Client: A leucine in one of the target's loops, two places along from an aspartate, stands out at this site, with a helix of my binder lying against it. The target is an archaeal Roadblock/LAMTOR2 domain-containing protein, and the binder is a 91-residue minibinder.

The target sequence is: MSSRKSTKVALEEILLELEKSDPDIEASALVRRDGLIMAAALPEGIDKTLVAAMTAAVLNIGSRALEELKRGSLKELLVRGENGLICIMRATSDSVLSTIVRSEANIGLVLVEMRKAVQKISQILT

The starting binder is: SSDEEIEELIAGLSPKDREKAEELLRLARELKRVRDDEDASAAVIREIARIVAENKNHELYQIVVIAIRDDPDLLIRFNQELIDEIIALNQ

Predicted structure:
């Protein structure tokens, strides 16, 4: 009888730990570049499909801009609005960690916590 | 394989959602058939996006992504149209 955690459960635990480590991180999801959600920790009322599609679209445009301007592959992308941020960070070659972050967040600390999370995600996925 | 992933997703759906999934798969095949016709492909993409947005079932989104992900340009166009459809429904 297997006692191993499923990959999905392990990824969800990492997302929950991330959100607990920084309360300014209000939501997180691990999204493949094609738009498939691999794991999510989203508050009630947030449309999971919209998060998936928007993350894929933003990632595509950002990656293309960097490639065309010869600035390399995308490592992270920040979209700052008046009432918050969307932070996207490469987790593996074909997946990204996406977070919704409060406007008053310490973005440097958010990025540090996201880097820790993507290291754990990468170890599970590769 | 993509076919196996789609079969697993369909197996978990209600009969009503399964009917929608089969409709989306027919439309995905049509989309691939007309991909070089800009007007026809745009109309099919809009119809696929409308069905996904209206049914509010994430599994239907996943089925479409898996069905068309082998053509990255179609996938990009689908995601963009879907965003517009979801936003329009929330108006």
């Amino acid at each position: 009888m297997s006692s191993r955690k499923s990959t999905k459960v392990a990824l969800e635990e990492i997302l929950l730990e991330l959100e607990k480590s920084d309360p300014d991180i209000e939501a997180s999801a691990l999204v493949r570049r094609d738009g498939l959600i691999m794991a999510a920790a989203l508050p009630e009322g947030i449309d999971k499909t919209l998060v998936a599609a928007m993350t894929a679209a933003v990632l595509n445009i950002g990656s293309r801009a960097l490639e065309e301007l010869k600035r390399g592959s995308l490592k992270e992308l920040l979209v700052r609005g008046e009432n918050g941020l969307i932070c996207i960070m490469r987790a593996t070659s074909d997946s990204v960690l996406s977070t919704i972050v409060r406007s008053e967040a310490n973005i440097g600390l958010v990025l540090v916590e996201m880097r820790k999370a993507v290291q754990k995600i990468s170890q599970i996925l590769t | 394989s993509s076919d196996e992933e789609i079969e697993e997703l369909i197996a978990g759906l209600s009969p009503k959602d399964r009917e929608k999934a089969e409709e989306l798969l027919r439309l995905a095949r049509e989309l691939k058939r007309v991909r070089d016709d800009e007007d026809a492909s745009a109309a099919v993409i809009r119809e696929i996006a409308r069905i996904v947005a209206e049914n509010k079932n994430h599994e239907l989104y996943q089925i479409v992504v898996i069905a068309i992900r082998d053509d990255p340009d179609l996938l990009i166009r689908f995601n963009q149209e879907l965003i517009d459809e979801i936003i329009a429904l929330n108006q």

Consultant: That leucine is the target's L36. All the structures and binding effects we discuss are computed, and none is measured. The binder's fourth helix runs along the target loop from D34 to I37 and reaches the target helix carrying K48, T49 and A52. The binder's fifth helix follows that same target helix from T49 to N60.

Client: Starting with substitutions in the binder's fourth helix, does the I66M variant bind less well than the starting design?

Consultant: No, it is predicted to bind about as well. Isoleucine rests against the target's L36, and so does methionine. Either nonpolar side chain seems adequate cover for the leucine, so I66 stays.

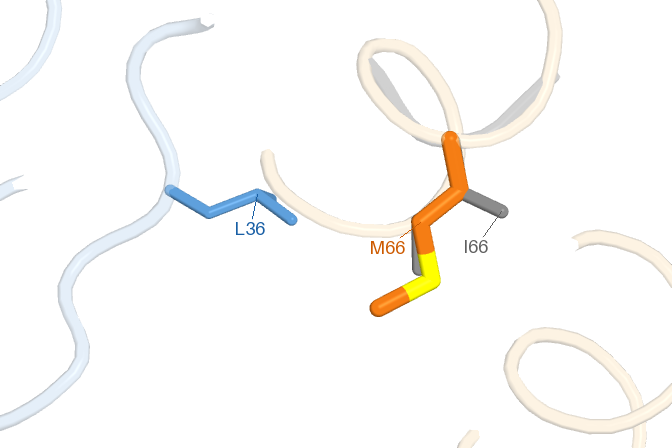
I66M is shown with target L36, with the old side chain gray, the new one orange and target residues blue. Dashes in these pictures mark polar contacts in a single prediction; the description keeps to bonds found in a majority of the models.

Client: Is the interaction likely to be reinforced by I76N, in the fifth helix?

Consultant: Yes, it is likely reinforced. Both residues lie against the target's N60, and an amide is plausibly a better neighbor for that polar side chain than a hydrocarbon. The binder's H58 loses some packing against target T49, but the variant still becomes the current lead.

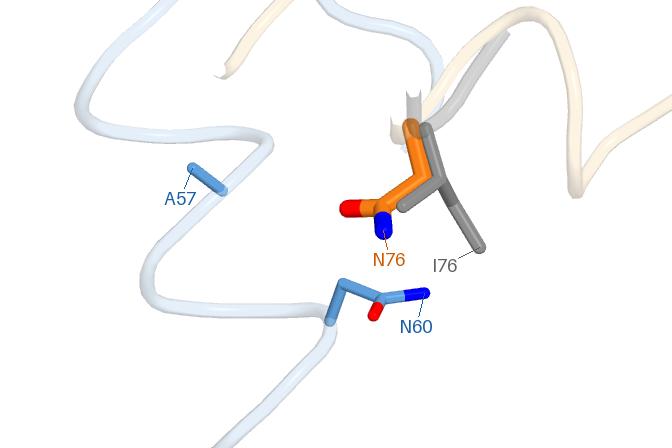
I76N is shown with target A57 and N60.

Client: Can Q80V, one turn along, be regarded as beneficial?

Consultant: Yes, it is computed to be beneficial. Glutamine only grazes the target's A57, and valine does the same, so the contacts don't explain the gain. A compact nonpolar group may simply suit the space beside an alanine. The current lead now carries N76 and V80.

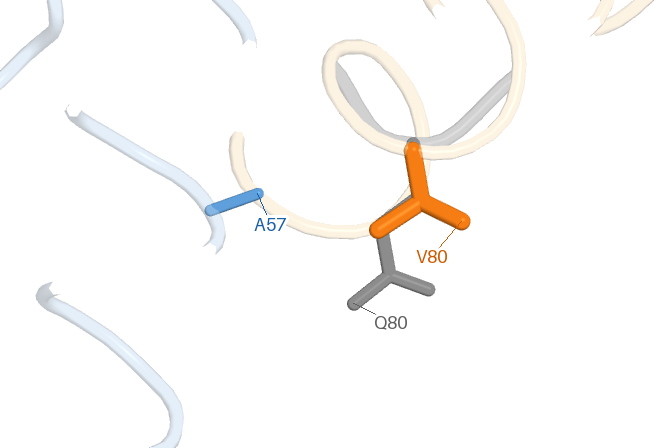
Q80V is shown with target A57.

Client: Is I51L an upgrade over the current lead?

Consultant: No, it is a sideways move in the predictions. This third-helix position makes no lasting contact with the target as either residue, and the exchange preserves size and hydrophobicity. I51 is kept.

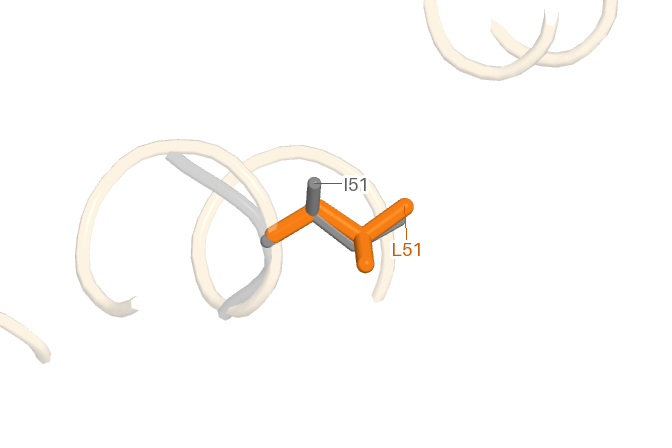
I51L is shown, with no target residue close enough to draw.

Client: Does the K16E variant enhance binding?

Consultant: No, predicted binding is essentially unaltered. The substitution reverses a charge in the second helix, but neither side chain engages the target, which probably explains the indifference. K16 stays.

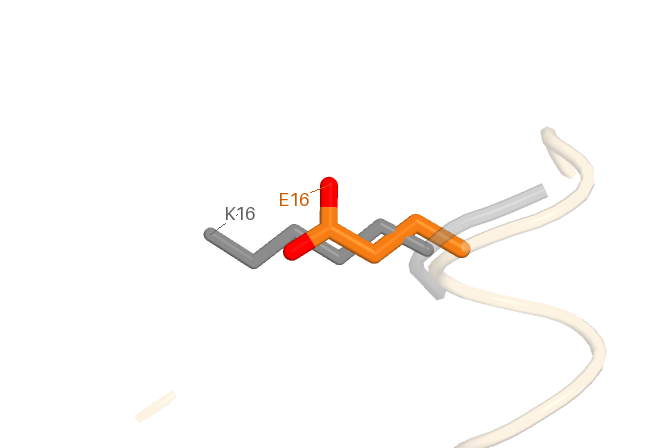
K16E is shown, with no target residue near enough to appear.

Client: Does the E8T variant bind less well than the current lead?

Consultant: No, it is expected to do about as well. E8, in the first helix, forms a salt bridge with the target's R4, and the shorter, uncharged threonine gives that up. This ion pair outside the main site apparently contributes little. The current lead is unchanged.

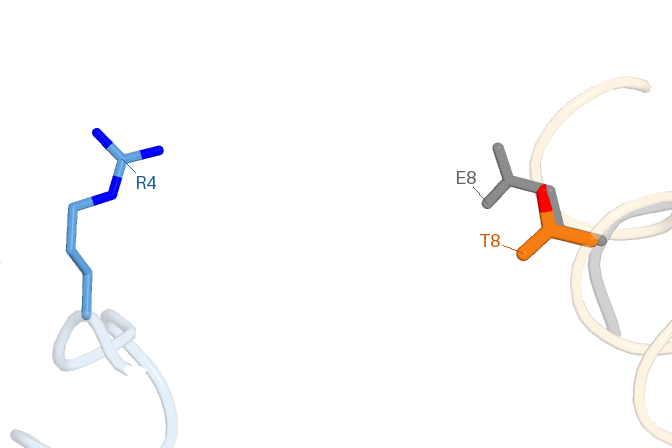
E8T is shown with target R4.

Client: Is Y61H likely to reinforce the interaction?

Consultant: No, it is likely to undermine it. From the fourth helix, tyrosine spreads across the target's T49, A52 and A53, while histidine reaches only T49. Alanines leave a shallow nonpolar surface, which the larger ring presumably covers better. Y61 is retained.

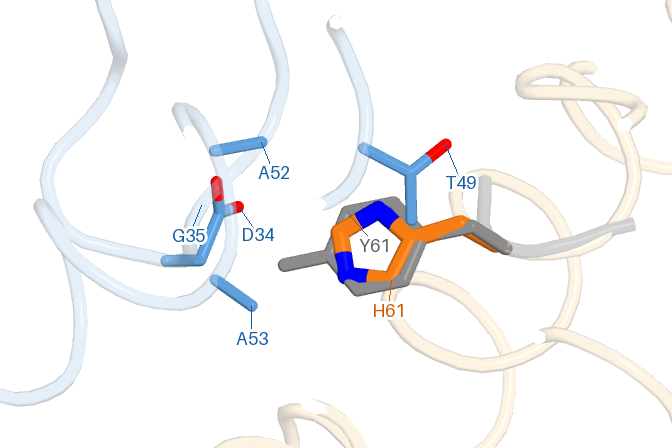
Y61H is shown with target D34, G35, T49, A52 and A53.

Client: With V80 now in place, can going back with N76I be regarded as beneficial?

Consultant: No, it is modelled as detrimental. Isoleucine touches the target's A57 as well as N60, whereas asparagine touches only N60, yet the extra contact brings no advantage. Both directions of this swap suggest that a polar group suits the spot better, and N76 remains.

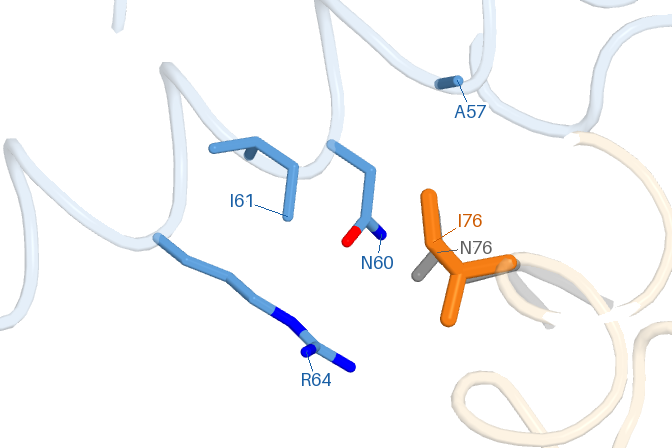
N76I is shown with target A57, N60, I61 and R64.

Client: Is R69K together with V80A an upgrade?

Consultant: No, the pair is a predicted downgrade. In the loop between the fourth and fifth helices, lysine keeps arginine's salt bridge to target D34 and its proximity to the positively charged target R32. Alanine loses valine's light touch on target A57, while binder N76 gains a hydrogen bond to target N60. Either substitution could be responsible, and neither is adopted.

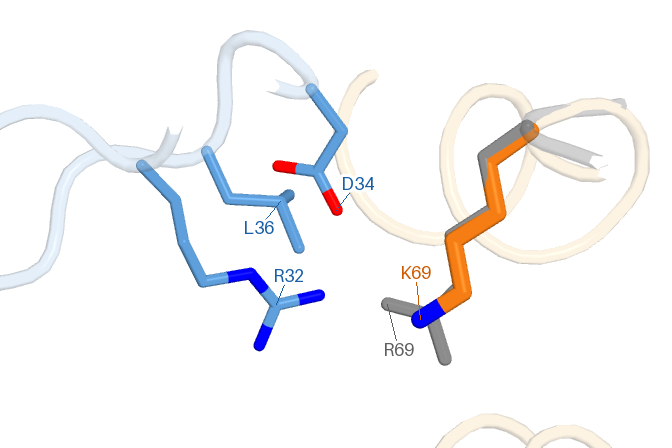
R69K is shown with target R32, D34 and L36.

Client: Does the I83T variant enhance binding?

Consultant: No, computed binding is about the same. Isoleucine, in the fifth helix, sits against the target's L50, A53 and M54, and threonine keeps only M54. Meanwhile, binder Y61 gains packing and a backbone hydrogen bond at target G35, and binder L82 settles onto target A53. Those gains may offset the loss. I83 stays.

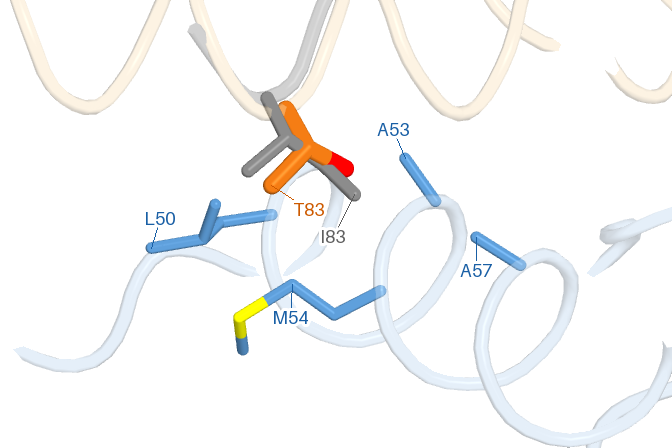
I83T is shown with target L50, A53, M54 and A57.

Client: Does the E8N variant bind less well than the current lead?

Consultant: No, just about as well, according to the prediction. Like threonine, the neutral asparagine drops the salt bridge to target R4, further suggesting that it is dispensable. The current lead keeps E8.

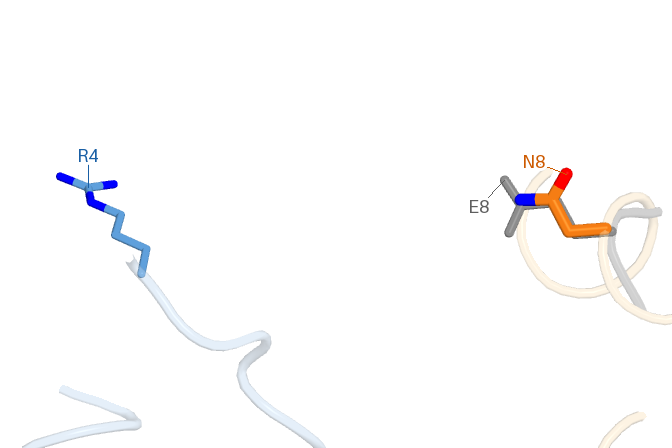
E8N is shown with target R4.

Client: Is the interaction likely to be reinforced by V80W with I83L?

Consultant: No, it is likely to be severely undermined. Tryptophan presses on target A57 more fully than valine, and binder L82 gains contact with target A53. But leucine at 83 only brushes target L50 and loses A53 and M54. The large ring may hold the helices apart, or leucine's shape may fit poorly. The two effects can't be separated, and both substitutions are dropped.

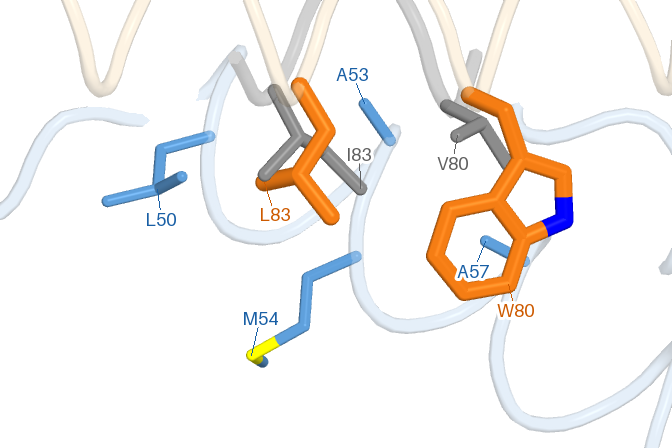
I83L and V80W are shown with target L50, A53, M54 and A57.

Client: Can H58Q be regarded as beneficial?

Consultant: No, it is predicted to be strongly detrimental. Histidine, in the fourth helix, lies against the target's I37 and K48 and hydrogen-bonds to T49. Glutamine keeps only the hydrogen bond. Binder Y61 also loses target A53, although binder L82 gains T49. The flat ring seems to supply a fit that a flexible amide can't, so H58 stays.

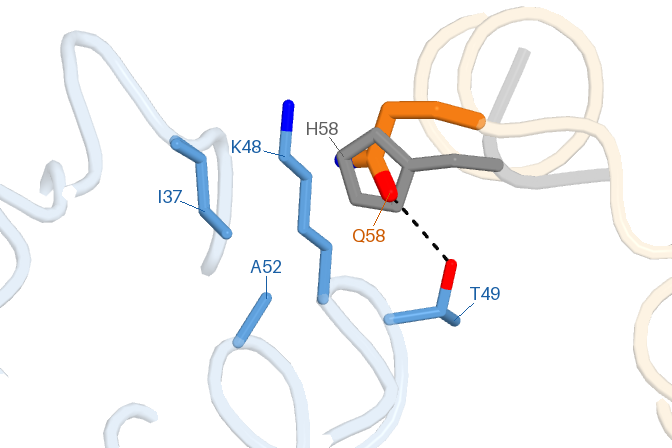
H58Q is shown with target I37, K48, T49 and A52.

Client: Is Q62K an upgrade over the current lead?

Consultant: No, it is expected to be a sideways move. Both side chains reach from the fourth helix to the target's L36, probably using their methylene groups, and the added charge finds no steady partner on the target. It isn't carried forward.

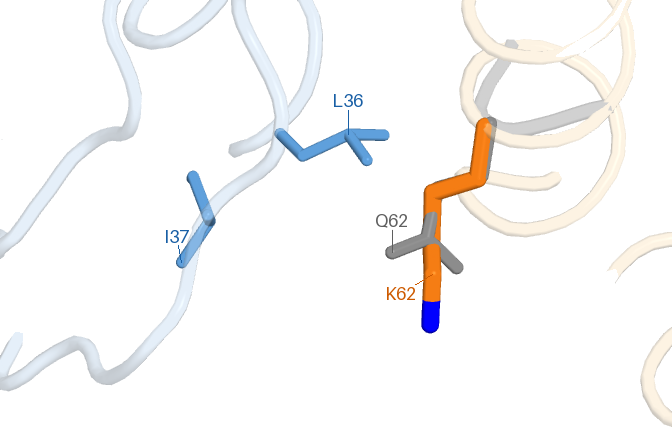
Q62K is shown with target L36 and I37.

Client: Does the variant with I66G and L82E enhance binding?

Consultant: No, it greatly reduces predicted binding. Glycine gives up the contact with target L36 and tends to destabilize helices. In the fifth helix, glutamate sits more closely against target T49 and A53 than leucine did, bringing a charge to an uncharged patch. Either could be costly, and the current lead takes neither.

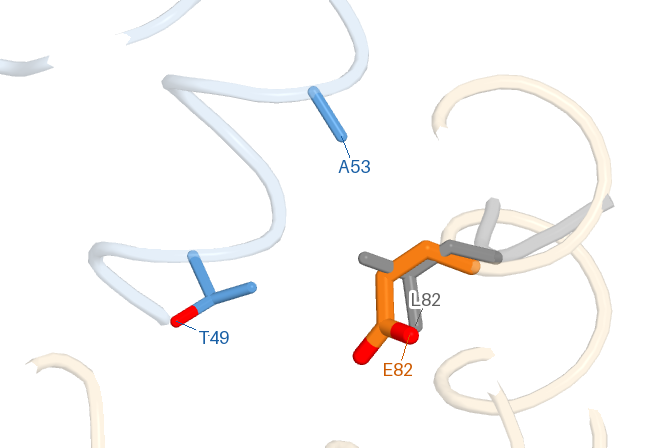
L82E is shown with target T49 and A53.

Client: Does the I83Y variant bind less well than the current lead?

Consultant: Yes, it is modelled as binding far less well. Tyrosine still meets the target's L50 and M54 but loses A53. Since the smaller threonine also loses A53 and is tolerated, excess bulk is a likelier explanation than that missing contact. I83 is retained.

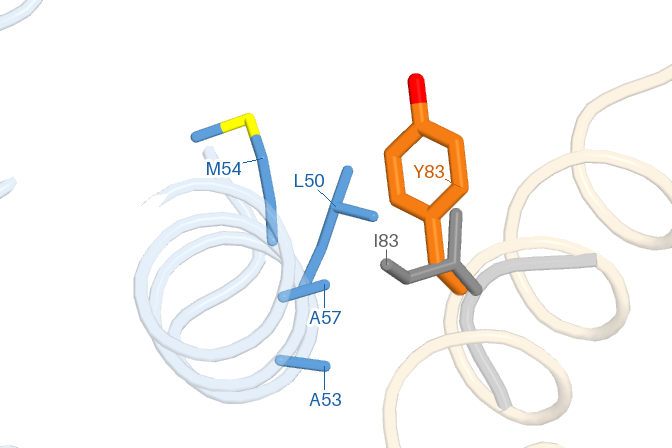
I83Y is shown with target L50, A53, M54 and A57.

Client: Is R69Y likely to reinforce the interaction?

Consultant: No, the interaction is likely undermined. Arginine lies against target D34 and forms a salt bridge with it, while tyrosine hardly reaches it. Removing the positive charge near target R32 apparently doesn't make up for that. R69 stays.

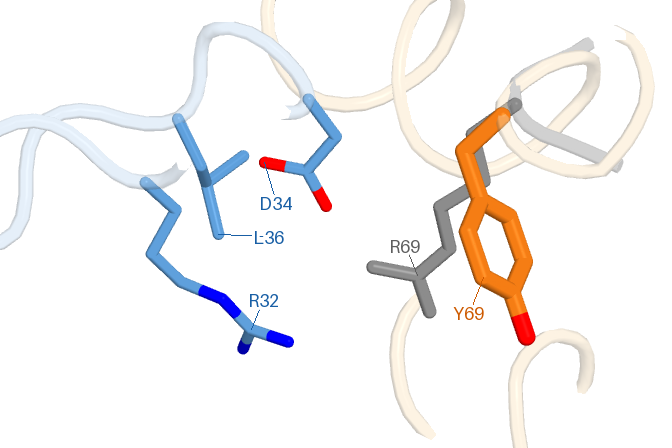
R69Y is shown with target R32, D34 and L36.

Client: Can Q62R with E81S be regarded as beneficial?

Consultant: Yes, the pair is beneficial in the predictions. Arginine lies on target L36 as glutamine did, and binder Y61 gains contact with target G35. Position 81, in the fifth helix, has no steady target contact as either residue. Together they make the binder less negative, but the contacts don't reveal which one matters. Both join the current lead.

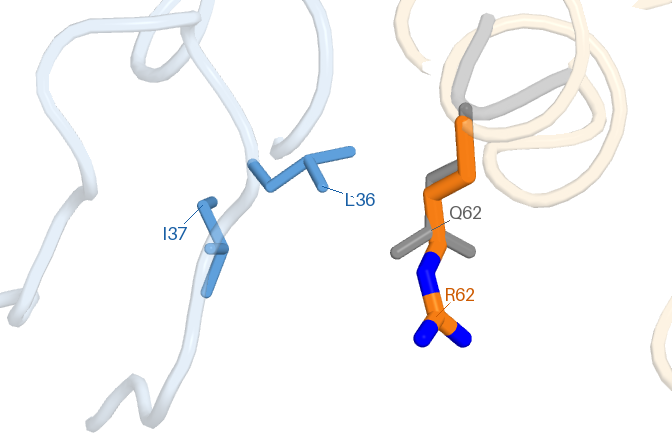
Q62R is shown with target L36 and I37.

Client: Is the binder substitution D36K an upgrade?

Consultant: No, it is a predicted sideways move. This binder loop position makes no steady contact with the target in either form, so the charge reversal probably has little to act on. It is left out.

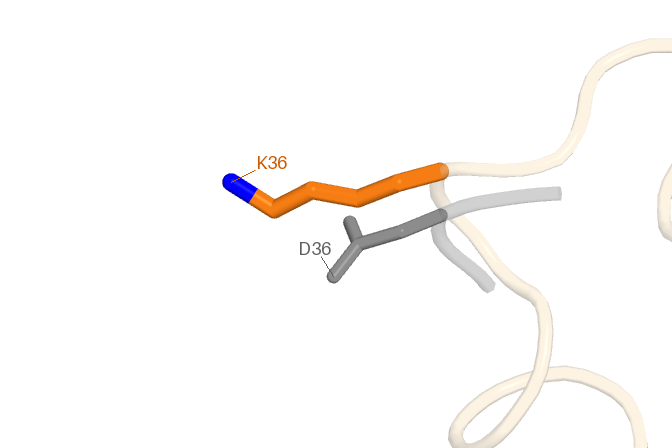
D36K is shown, with no target residue close enough to draw.

Client: Which design comes out best overall?

Consultant: The one carrying Q62R, I76N, Q80V and E81S. It is predicted to bind far better than the starting design, and its modelled interface is a confident one.

Its sequence is: SSDEEIEELIAGLSPKDREKAEELLRLARELKRVRDDEDASAAVIREIARIVAENKNHELYRIVVIAIRDDPDLLNRFNVSLIDEIIALNQ

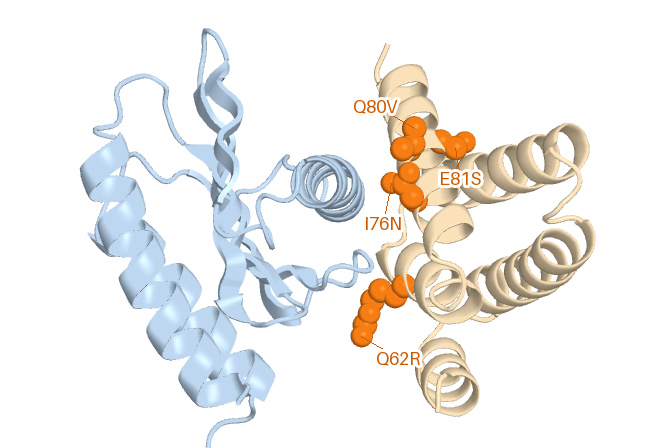
The final complex is shown with the target pale blue, the binder pale orange and side chains that differ from the start as orange spheres.

Client: So what does this target want from a binder?

Consultant: The predictions favor rings at two binder positions: histidine at 58, against target K48 and hydrogen-bonded to T49, and tyrosine at 61, covering target G35, T49, A52 and A53. They also favor arginine at 69, paired with target D34.

Target L36 is covered by binder R62, V65 and I66. Methionine serves at 66, and long polar side chains are accepted at 62, where arginine's advantage is seen only alongside S81.

Along the target helix, the predictions favor polar asparagine at binder position 76 beside N60, compact valine at 80 near A57, and isoleucine or threonine at 83 by M54. Binder L75, N79 and I86 complete the interface, though no variant tests them.

Avoid replacing the rings with glutamine at 58 or histidine at 61, and avoid tyrosine at 69 or 83 and isoleucine at 76. The pairs R69K with V80A, V80W with I83L, and I66G with L82E are disfavored too. The substitutions tried at 8, 16, 36 and 51 make little predicted difference. Above all, the predictions favor side chains that match the size and polarity of the target surface they face.